# Shaping an antibody against DsrB

The target is the protein DsrB from Rouxiella badensis: MGQIMKVNDLVTVKTDGGVRREGTVLEVETFYEGVMYLVALEDYPAGIWFFNESQSKDGTFVEPRDA

The starting binder is an antibody Fv: VH: EVQLQQSGAELVKPGASVKLSCKASGYTFKMYAFYWVKQRPGQGPEWIGEIVPGIGKTKFNEKFKSKATLTVDKSSSTAYIQLSSLTSEDSAVYYCSSGRINGDGGGAFIYWGQGTTLTVSS VL: DVVMTQTPKFLLVSAGDRVTITCKASQSVNGYLAWYQQKPGQSPKLLIYYASTRHTGVPDRFTGSGYGTDFTFTISAVQAEDLAVYFCQQSYSVPLTFGGGTKLEIK

This is the structural model for those sequences.
């Protein structure tokens, strides 16, 4: 488990279709199994949930966006 | 892969309530949104609502808000829909469906249960 | 509510034909449009999501395109096993809504 991101953090999200997309964290929910983030995308401002699982086999879905 | 197993067919009388179940197996239950869909013969599906089990948040089609209650039991990886005050208009096949919250297709219904037939008969 | 108007309602075609189905949204759904196949007596099966992304395992003959309000689904060379009802679904706006469906039959 890497760094836990916060509301309003700028992030990238891993999508099933390949290319990572840019977004902004709207909500953060922490669980034993990992952290769920609601992330606003440019074309979806209401946000989509992403899950950074602590023991993920799929890698990290939500990552900090470099400044 | 997520598999969704729904409870068996129900035959009930008008005015009763019924609780239908959808048991998920596969990867982490909390990383999926669960959707409930009503489909009457010869018609397209109607979205009833959704629940995200990890956070317990729901969204509803306003048409169904007083008809349906969505819950989850995380320990058994099971989602439930309770339908109240049943009438013949509630007779339909009810599907549960799920989408990965980590997927490209936000709100796409990737996995589908086999459906539960509800018959409301006087 | 976003109304999904799907045309045509019915198609009768020969194997090998190209099929085109359209969905028009009453307001923009950006790219959040999926296409499903429902064979007789079965649950729906996801084919296309985010307007044009093919779901894993879906044959190349199924394609989708569009953005905003106008969406197109195409089967490039119809096979006998493609007999089904096809419908679109938008996921941008609550309530999530489906098109009325297109019944595809193969003569």
């Amino acid at each position: 488990m890497g760094q836990i991101m916060k509301v309003n953090d700028l992030v990238t999200v891993k999508t099933d279709g390949g290319v990572r997309r840019e977004g902004t964290v709207l909500e953060v929910e922490t669980f034993y199994e990992g952290v769920m983030y609601l992330v606003a995308l440019e074309d979806y401002p209401a946000g989509i949930w992403f899950f950074n699982e602590s023991q993920s086999k799929d890698g990290t879905f939500v990552e900090p966006r470099d400044a | 892969e997520v598999q969704l197993q729904q409870s068996g067919a129900e035959l009930v009388k008008p005015g009763a309530s019924v609780k239908l179940s959808c048991k998920a197996s596969g990867y982490t239950f909390k990383m999926y949104a669960f959707y409930w869909v009503k489909q009457r013969p010869g018609q397209g599906p109607e979205w009833i609502g959704e629940i995200v089990p990890g956070i317990g948040k729901t969204k509803f089609n306003e048409k169904f808000k007083s008809k349906a209650t969505l819950t989850v039991d995380k320990s058994s990886s099971t989602a439930y829909i309770q339908l109240s005050s049943l009438t013949s208009e509630d007779s339909a096949v009810y599907y549960c469906s799920s989408g990965r919250i980590n997927g490209d297709g936000g709100g796409a219904f990737i996995y589908w249960g086999q459906g539960t037939t509800l018959t409301v008969s006087s | 509510d976003v109304v999904m108007t799907q045309t045509p309602k019915f198609l009768l075609v020969s194997a090998g034909d190209r099929v085109t189905i359209t969905c028009k949204a009453s307001q923009s759904v950006n790219g959040y449009l999926a296409w499903y196949q429902q064979k007789p007596g079965q649950s729906p099966k996801l084919l296309i999501y985010y307007a044009s992304t093919r779901h894993t395992g879906v044959p190349d003959r199924f394609t989708g395109s569009g953005y905003g309000t106008d969406f197109t689904f195409t089967i490039s060379a119809v096979q006998a096993e493609d007999l089904a009802v096809y419908f679109c679904q938008q996921s941008y706006s609550v309530p999530l809504t489906f098109g009325g469906g297109t019944k595809l039959e193969i003569k």

Binder residues carry H: for the heavy chain or L: for the light chain, numbered sequentially along each rather than by an antibody scheme. Residues without a prefix belong to the target. All structures and outcomes here are computed, and none has been measured.

The site includes a largely hydrophobic strand surface (Phe31, Met36, Trp49, Phe50, Phe51), bordered by acidic Glu27, Glu29, Glu33 and Glu53. One loop supplies Thr15 and Asp16, and another runs from Asp43 to Gly47. Initially, the heavy chain covers the strands and the light chain meets the Asp43 loop. Each candidate is compared with the baseline, the best design so far.

## 1. H:Ile101 and L:Tyr32

Do tyrosine in place of H:Ile101 and arginine in place of L:Tyr32 enhance affinity, reduce it or leave it alone?

Result: They reduce predicted affinity.

In CDR-H3, H:Ile101 rests against Met36 and Trp49. In CDR-L1, L:Tyr32 hydrogen-bonds to Arg21 and Asp43 and touches Tyr44 and Ile48. The candidate yields no reliable bound structure, so its contacts cannot tell us which mutation is responsible.

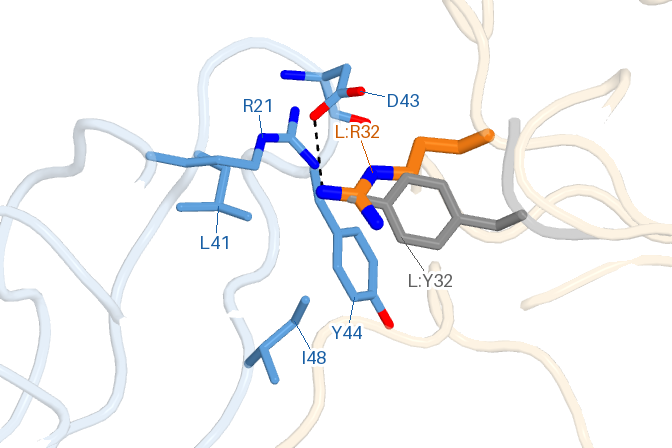
Arginine in place of L:Tyr32 near Arg21, Asp43 and Tyr44, with the old side chain gray, the new one orange and target residues blue. Here and below, any dashes link polar atoms that lie close in one sampled model; the discussion ignores those that don't recur across predictions.

## 2. H:Lys30 and H:Asp104

True or false: threonine in place of H:Lys30, with glycine in place of H:Asp104, weakens binding?

Result: False; predicted binding barely shifts.

CDR-H1 trades a salt bridge with Glu33 for threonine's contact with Phe31. In CDR-H3, glycine gives up Thr15 and only grazes Asp16, while H:Val52 gains contact with Met36. The losses may be minor or offset. The baseline stays.

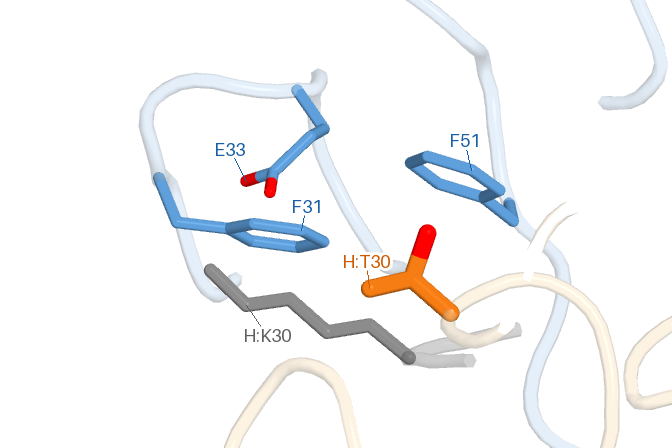
Threonine in place of H:Lys30, with Phe31, Glu33 and Phe51.

## 3. L:Tyr50

Will tryptophan in place of L:Tyr50 make binding worse?

Result: Yes, it is predicted to be worse.

This CDR-L2 tyrosine hydrogen-bonds to Asp43. Tryptophan is bulkier and has no hydroxyl, so it may fit poorly here, but its placement is too uncertain to confirm that.

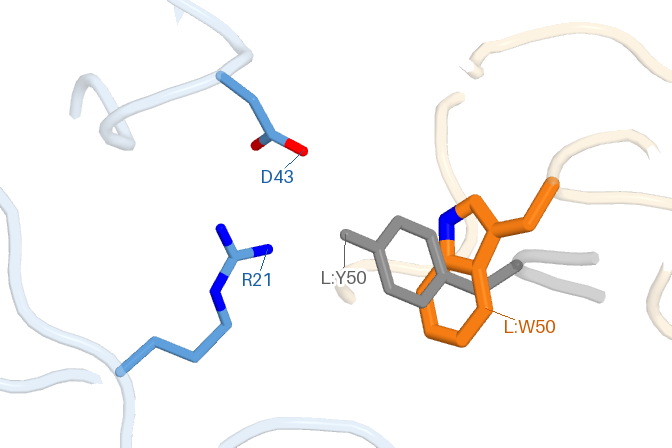
Tryptophan in place of L:Tyr50, with Arg21 and Asp43.

## 4. H:Asn102 and H:Gly106

With serine in place of H:Asn102 and phenylalanine in place of H:Gly106, is affinity gained or lost?

Result: Neither; predicted affinity is conserved.

The asparagine lies against Phe50, Phe51 and Phe61 and hydrogen-bonds to the Phe51 backbone, whereas serine merely brushes Ile48 and Trp49. Phenylalanine reaches Thr15 and Arg21 from a previously unengaged position, and the L:Tyr92 backbone gains a bond to Tyr44. Gains plausibly balance losses, and neither mutation is kept.

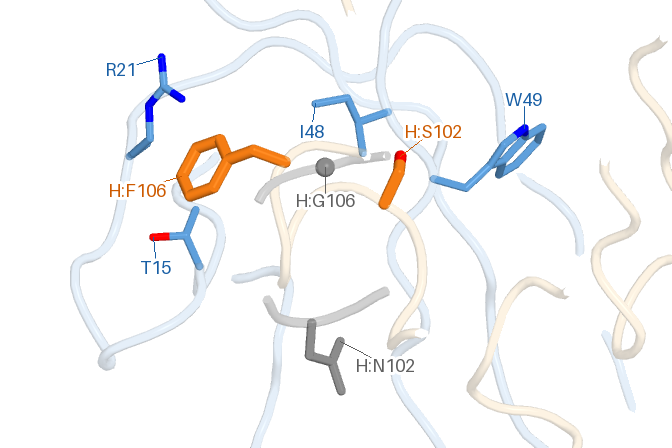
Serine in place of H:Asn102 and phenylalanine in place of H:Gly106 near Thr15, Arg21, Ile48 and Trp49, with the old binder overlaid on the new pose.

## 5. L:Tyr32 and L:Ser91

Is methionine in place of L:Tyr32, with tyrosine in place of L:Ser91, enhancing, reducing or neutral for affinity?

Result: Affinity-reducing, by prediction.

Methionine cannot reproduce the tyrosine hydroxyl's hydrogen bonds. In CDR-L3, a large ring might crowd the spot where the L:Ser91 backbone bonds to Tyr44. No dependable structure emerges to test either idea.

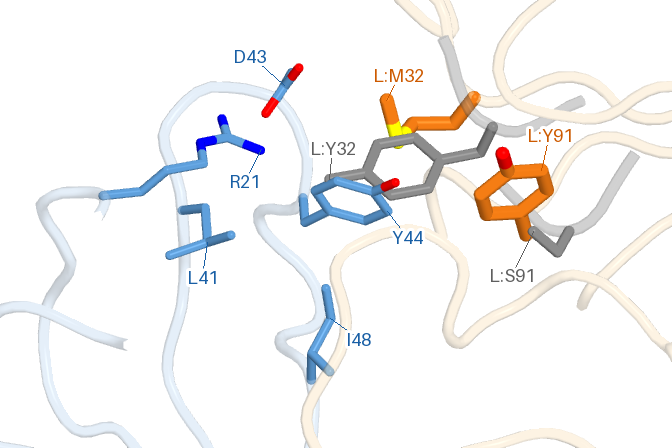
Methionine in place of L:Tyr32 and tyrosine in place of L:Ser91, with Arg21, Asp43 and Tyr44.

## 6. H:Gly103 and H:Gly107

True or false: threonine in place of H:Gly103, with arginine in place of H:Gly107, weakens binding?

Result: False; predicted binding strengthens.

These CDR-H3 glycines offer the target almost nothing. Threonine now hydrogen-bonds to Asp16, and arginine to Tyr44 and the Gly47 backbone. H:Val52 also settles against Met36 and Trp49, and H:Lys59 pairs with Glu27, although H:Asn102 loses its packing against Phe51. Hydrogen-bond donors seem to suit these oxygen-rich loops. Both mutations enter the baseline, sharing the credit.

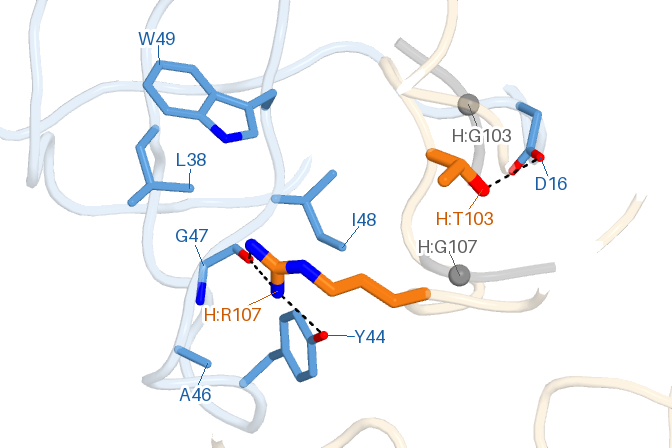
Threonine in place of H:Gly103 and arginine in place of H:Gly107, with Asp16, Tyr44 and Gly47.

## 7. H:Gly54 and H:Asn102

Will isoleucine in place of H:Gly54, with phenylalanine in place of H:Asn102, bind worse?

Result: Yes, the prediction is worse.

In CDR-H2, isoleucine reaches Phe31, Met36 and Phe51, where glycine only skims Phe31. Phenylalanine lies against Trp49, Phe50 and Phe51 but loses the asparagine's hydrogen bonds to the Trp49 and Phe51 backbones. Salt bridges from H:Lys30 to Glu33 and H:Asp104 to Arg21 also vanish. The added packing apparently cannot repay these polar losses.

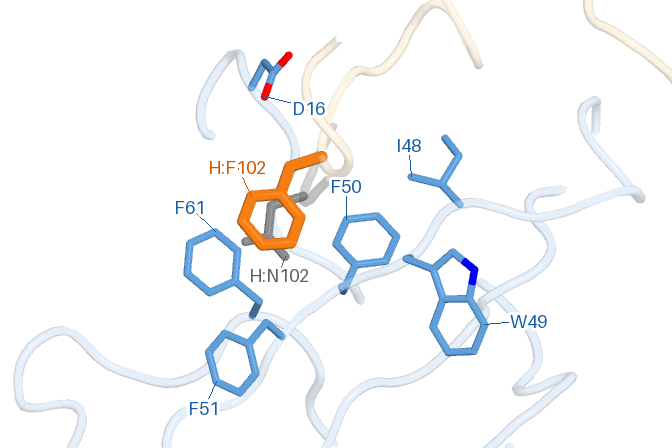
Phenylalanine in place of H:Asn102, with Trp49, Phe50, Phe51 and Phe61.

## 8. L:Ser91 and L:Val94

Do threonine in place of L:Ser91 and leucine in place of L:Val94 gain or lose affinity?

Result: They gain predicted affinity.

Threonine keeps serine's backbone bond to Tyr44, and neither valine nor leucine touches the target consistently. The contacts therefore do not explain the gain. Both CDR-L3 mutations join the baseline.

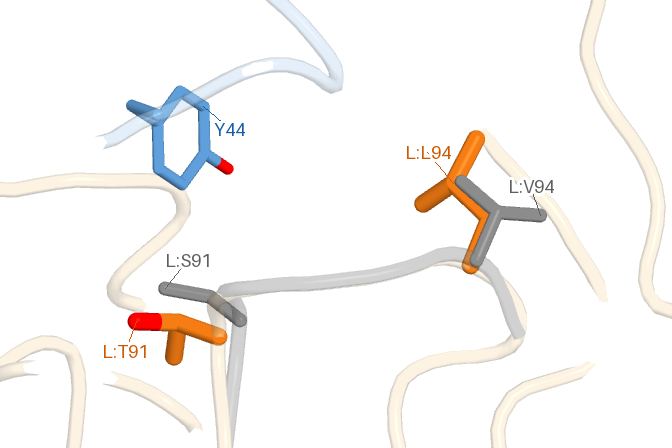
Threonine in place of L:Ser91 and leucine in place of L:Val94, with Tyr44.

## 9. L:Tyr32

Does serine in place of L:Tyr32 enhance affinity, reduce it or prove neutral?

Result: It is predicted to be neutral.

Tyrosine bonds to Asp43 and lies against Asp43 and Tyr44. Serine bonds to the Asp43 backbone and still touches Tyr44. Neighbors adjust: L:Asn30 switches from the Asp43 backbone to its side chain, and the H:Asp104 backbone bonds to Tyr44 as H:Arg107 lets go of it. The ring thus appears dispensable here, though the baseline retains it.

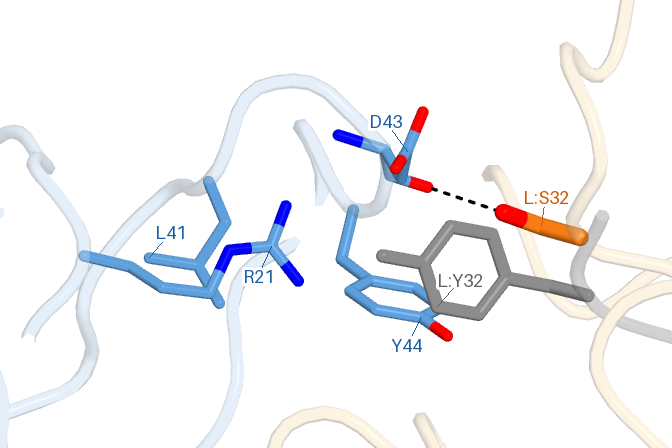
Serine in place of L:Tyr32, with Arg21, Asp43 and Tyr44.

## 10. H:Arg107 and L:Tyr92

True or false: asparagine in place of H:Arg107, with histidine in place of L:Tyr92, weakens binding?

Result: True; predicted binding is far weaker.

The shorter asparagine keeps the bond to Tyr44 but misses the Gly47 backbone. Histidine retains tyrosine's contact with Pro45 but loses Tyr44. Both loosen the hold on one target loop, which may explain the large drop.

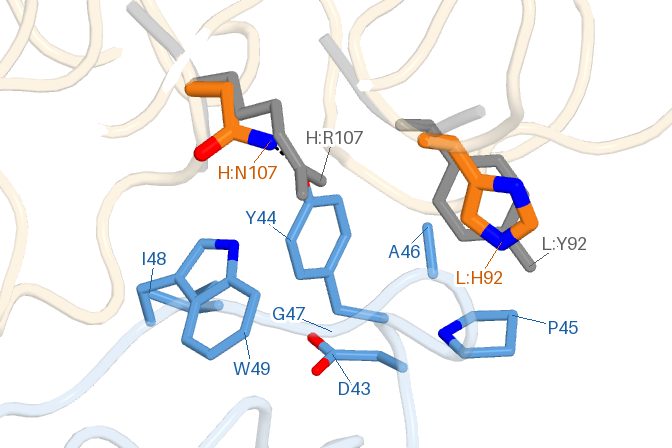
Asparagine in place of H:Arg107 and histidine in place of L:Tyr92, with Tyr44, Pro45 and Gly47.

## 11. H:Ile101

Is proline in place of H:Ile101 going to bind worse?

Result: Yes, modelled binding is worse.

Proline touches Phi51's ring instead of Met36 and Trp49. H:Ile55 also loses Met36 and H:Lys57 loses Trp49, while H:Arg100 and H:Asn102 form new bonds to Asp16. Proline's constrained backbone may reshape CDR-H3 at the expense of the hydrophobic patch.

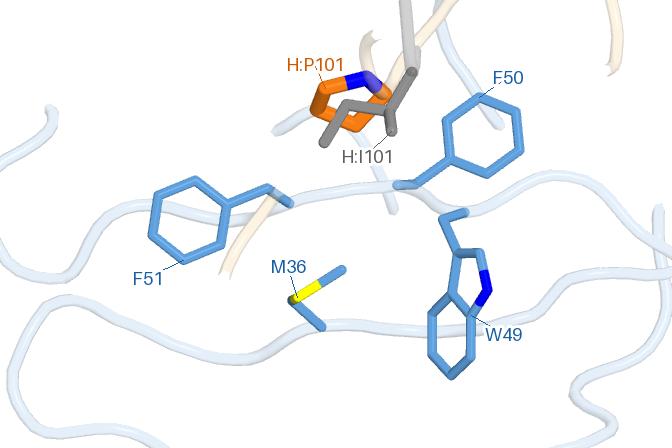
Proline in place of H:Ile101, with Met36, Trp49 and Phe51.

## 12. H:Gly54

Does leucine in place of H:Gly54 gain or lose affinity?

Result: It gains predicted affinity.

Glycine scarcely reaches Phe31, whereas leucine nestles against Phe31, Met36 and Phe51, probably covering exposed nonpolar surface. It joins the baseline. Isoleucine reached the same residues in candidate 7, hinting that H:Phe102 caused that setback, although isoleucine's different branching could also matter.

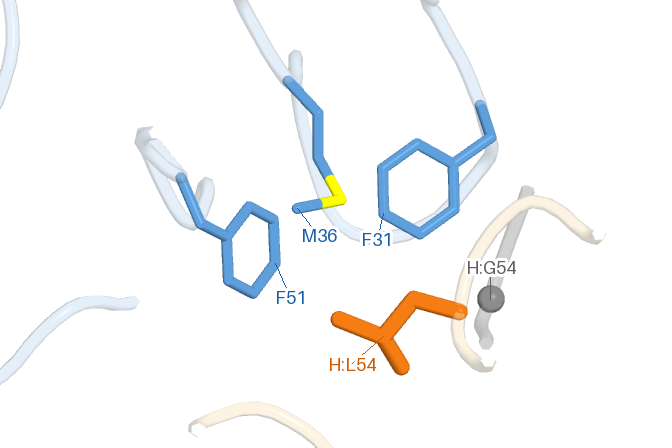
Leucine in place of H:Gly54, with Phe31, Met36 and Phe51.

## 13. H:Lys30 and H:Thr103

Are tyrosine in place of H:Lys30 and histidine in place of H:Thr103 together enhancing, reducing or neutral?

Result: They sharply reduce predicted affinity.

Tyrosine preserves the lysine's contact with Phe51 but not its salt bridge, which in this baseline is with Glu53. Histidine touches Asp16 without threonine's hydrogen bond. L:Tyr50 gains a bond to Asp43, apparently too little compensation. Either lost link to an acidic residue could be the main cost.

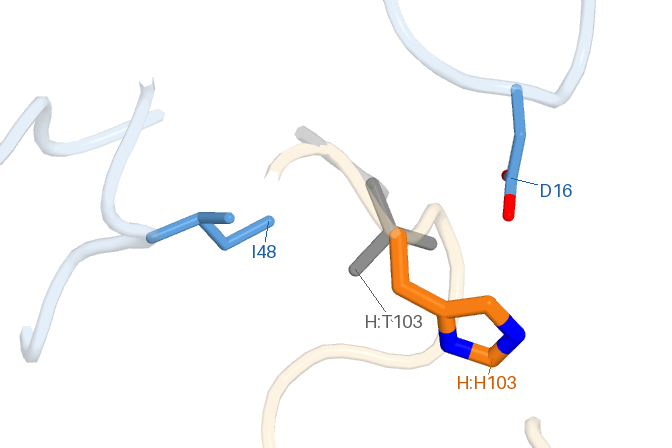
Histidine in place of H:Thr103, with Asp16 and Ile48.

## 14. H:Ile55 and L:Tyr32

True or false: tyrosine in place of H:Ile55, with asparagine in place of L:Tyr32, weakens binding?

Result: True; it is expected to be much weaker.

In CDR-H2, isoleucine spans Glu29, Phe31, Met36 and Trp49, while tyrosine keeps only Phe31 and Met36. Asparagine still touches Asp43 and Tyr44, moving its hydrogen bond to the Asp43 backbone. Despite other new contacts with Trp49 and Met36, H:Arg107, L:Asn30 and L:Thr91 each lose a bond to the Asp43 loop. Serine was tolerated at L:32, which casts suspicion on H:Tyr55 without proving it responsible.

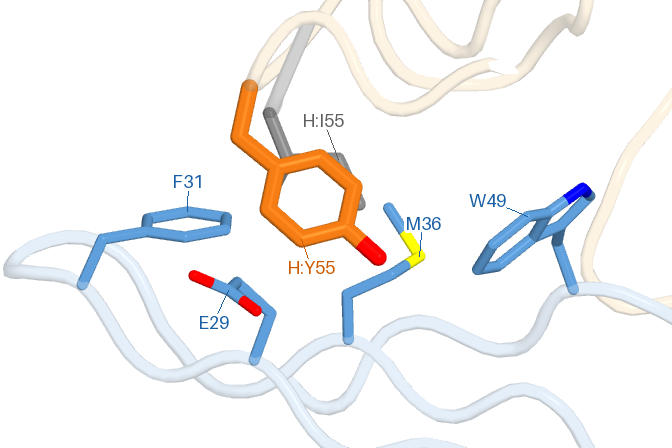
Tyrosine in place of H:Ile55, with Glu29, Phe31, Met36 and Trp49.

## 15. H:Arg107

Will leucine in place of H:Arg107 bind worse?

Result: Yes, predicted binding is worse.

Leucine lies against Tyr44 and Ile48 but cannot make arginine's hydrogen bonds to Tyr44 and the Gly47 backbone. A new salt bridge from H:Arg100 to Asp16 does not rescue it. Together with candidate 10, this suggests that the position needs both reach and hydrogen-bond donors.

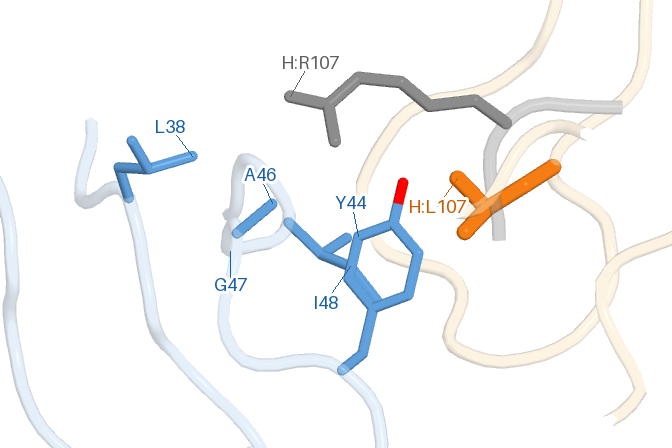
Leucine in place of H:Arg107, with Tyr44, Gly47 and Ile48.

## What DsrB wants from a binder

The best design is candidate 12: VH: EVQLQQSGAELVKPGASVKLSCKASGYTFKMYAFYWVKQRPGQGPEWIGEIVPLIGKTKFNEKFKSKATLTVDKSSSTAYIQLSSLTSEDSAVYYCSSGRINTDGGRAFIYWGQGTTLTVSS VL: DVVMTQTPKFLLVSAGDRVTITCKASQSVNGYLAWYQQKPGQSPKLLIYYASTRHTGVPDRFTGSGYGTDFTFTISAVQAEDLAVYFCQQTYSLPLTFGGGTKLEIK

It carries H:Leu54, H:Thr103, H:Arg107, L:Thr91 and L:Leu94. It is predicted to bind far better than the starting antibody, with a confidently modelled interface.

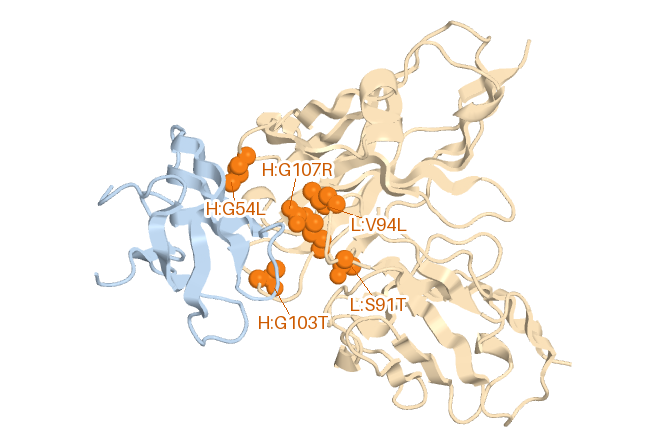
The whole final complex, with the target pale blue, the binder pale orange and side chains that differ from the start as orange spheres.

Over Phe31, Met36, Trp49 and Phe51, the predictions favor aliphatic side chains: H:Val52, H:Leu54, H:Ile55 and H:Ile101. Around that patch, H:Lys30, H:Lys57 and H:Lys59 pair with glutamates, though H:Lys30 was replaceable early on.

Elsewhere they favor hydrogen bonding: H:Asn102 to the strand backbone, H:Thr103 to Asp16, and the long H:Arg107 to Tyr44 and Gly47. The light chain holds the Asp43 loop through L:Asn30, tyrosine or serine at L:32, the L:Thr91 backbone and the L:Tyr92 ring.

They disfavor proline at H:101, leucine at H:107 and tryptophan at L:50. New aromatic rings at H:30, H:55, H:101, H:102, H:103 and L:91, and histidine at L:92, also warrant caution, though each was tried only alongside another mutation.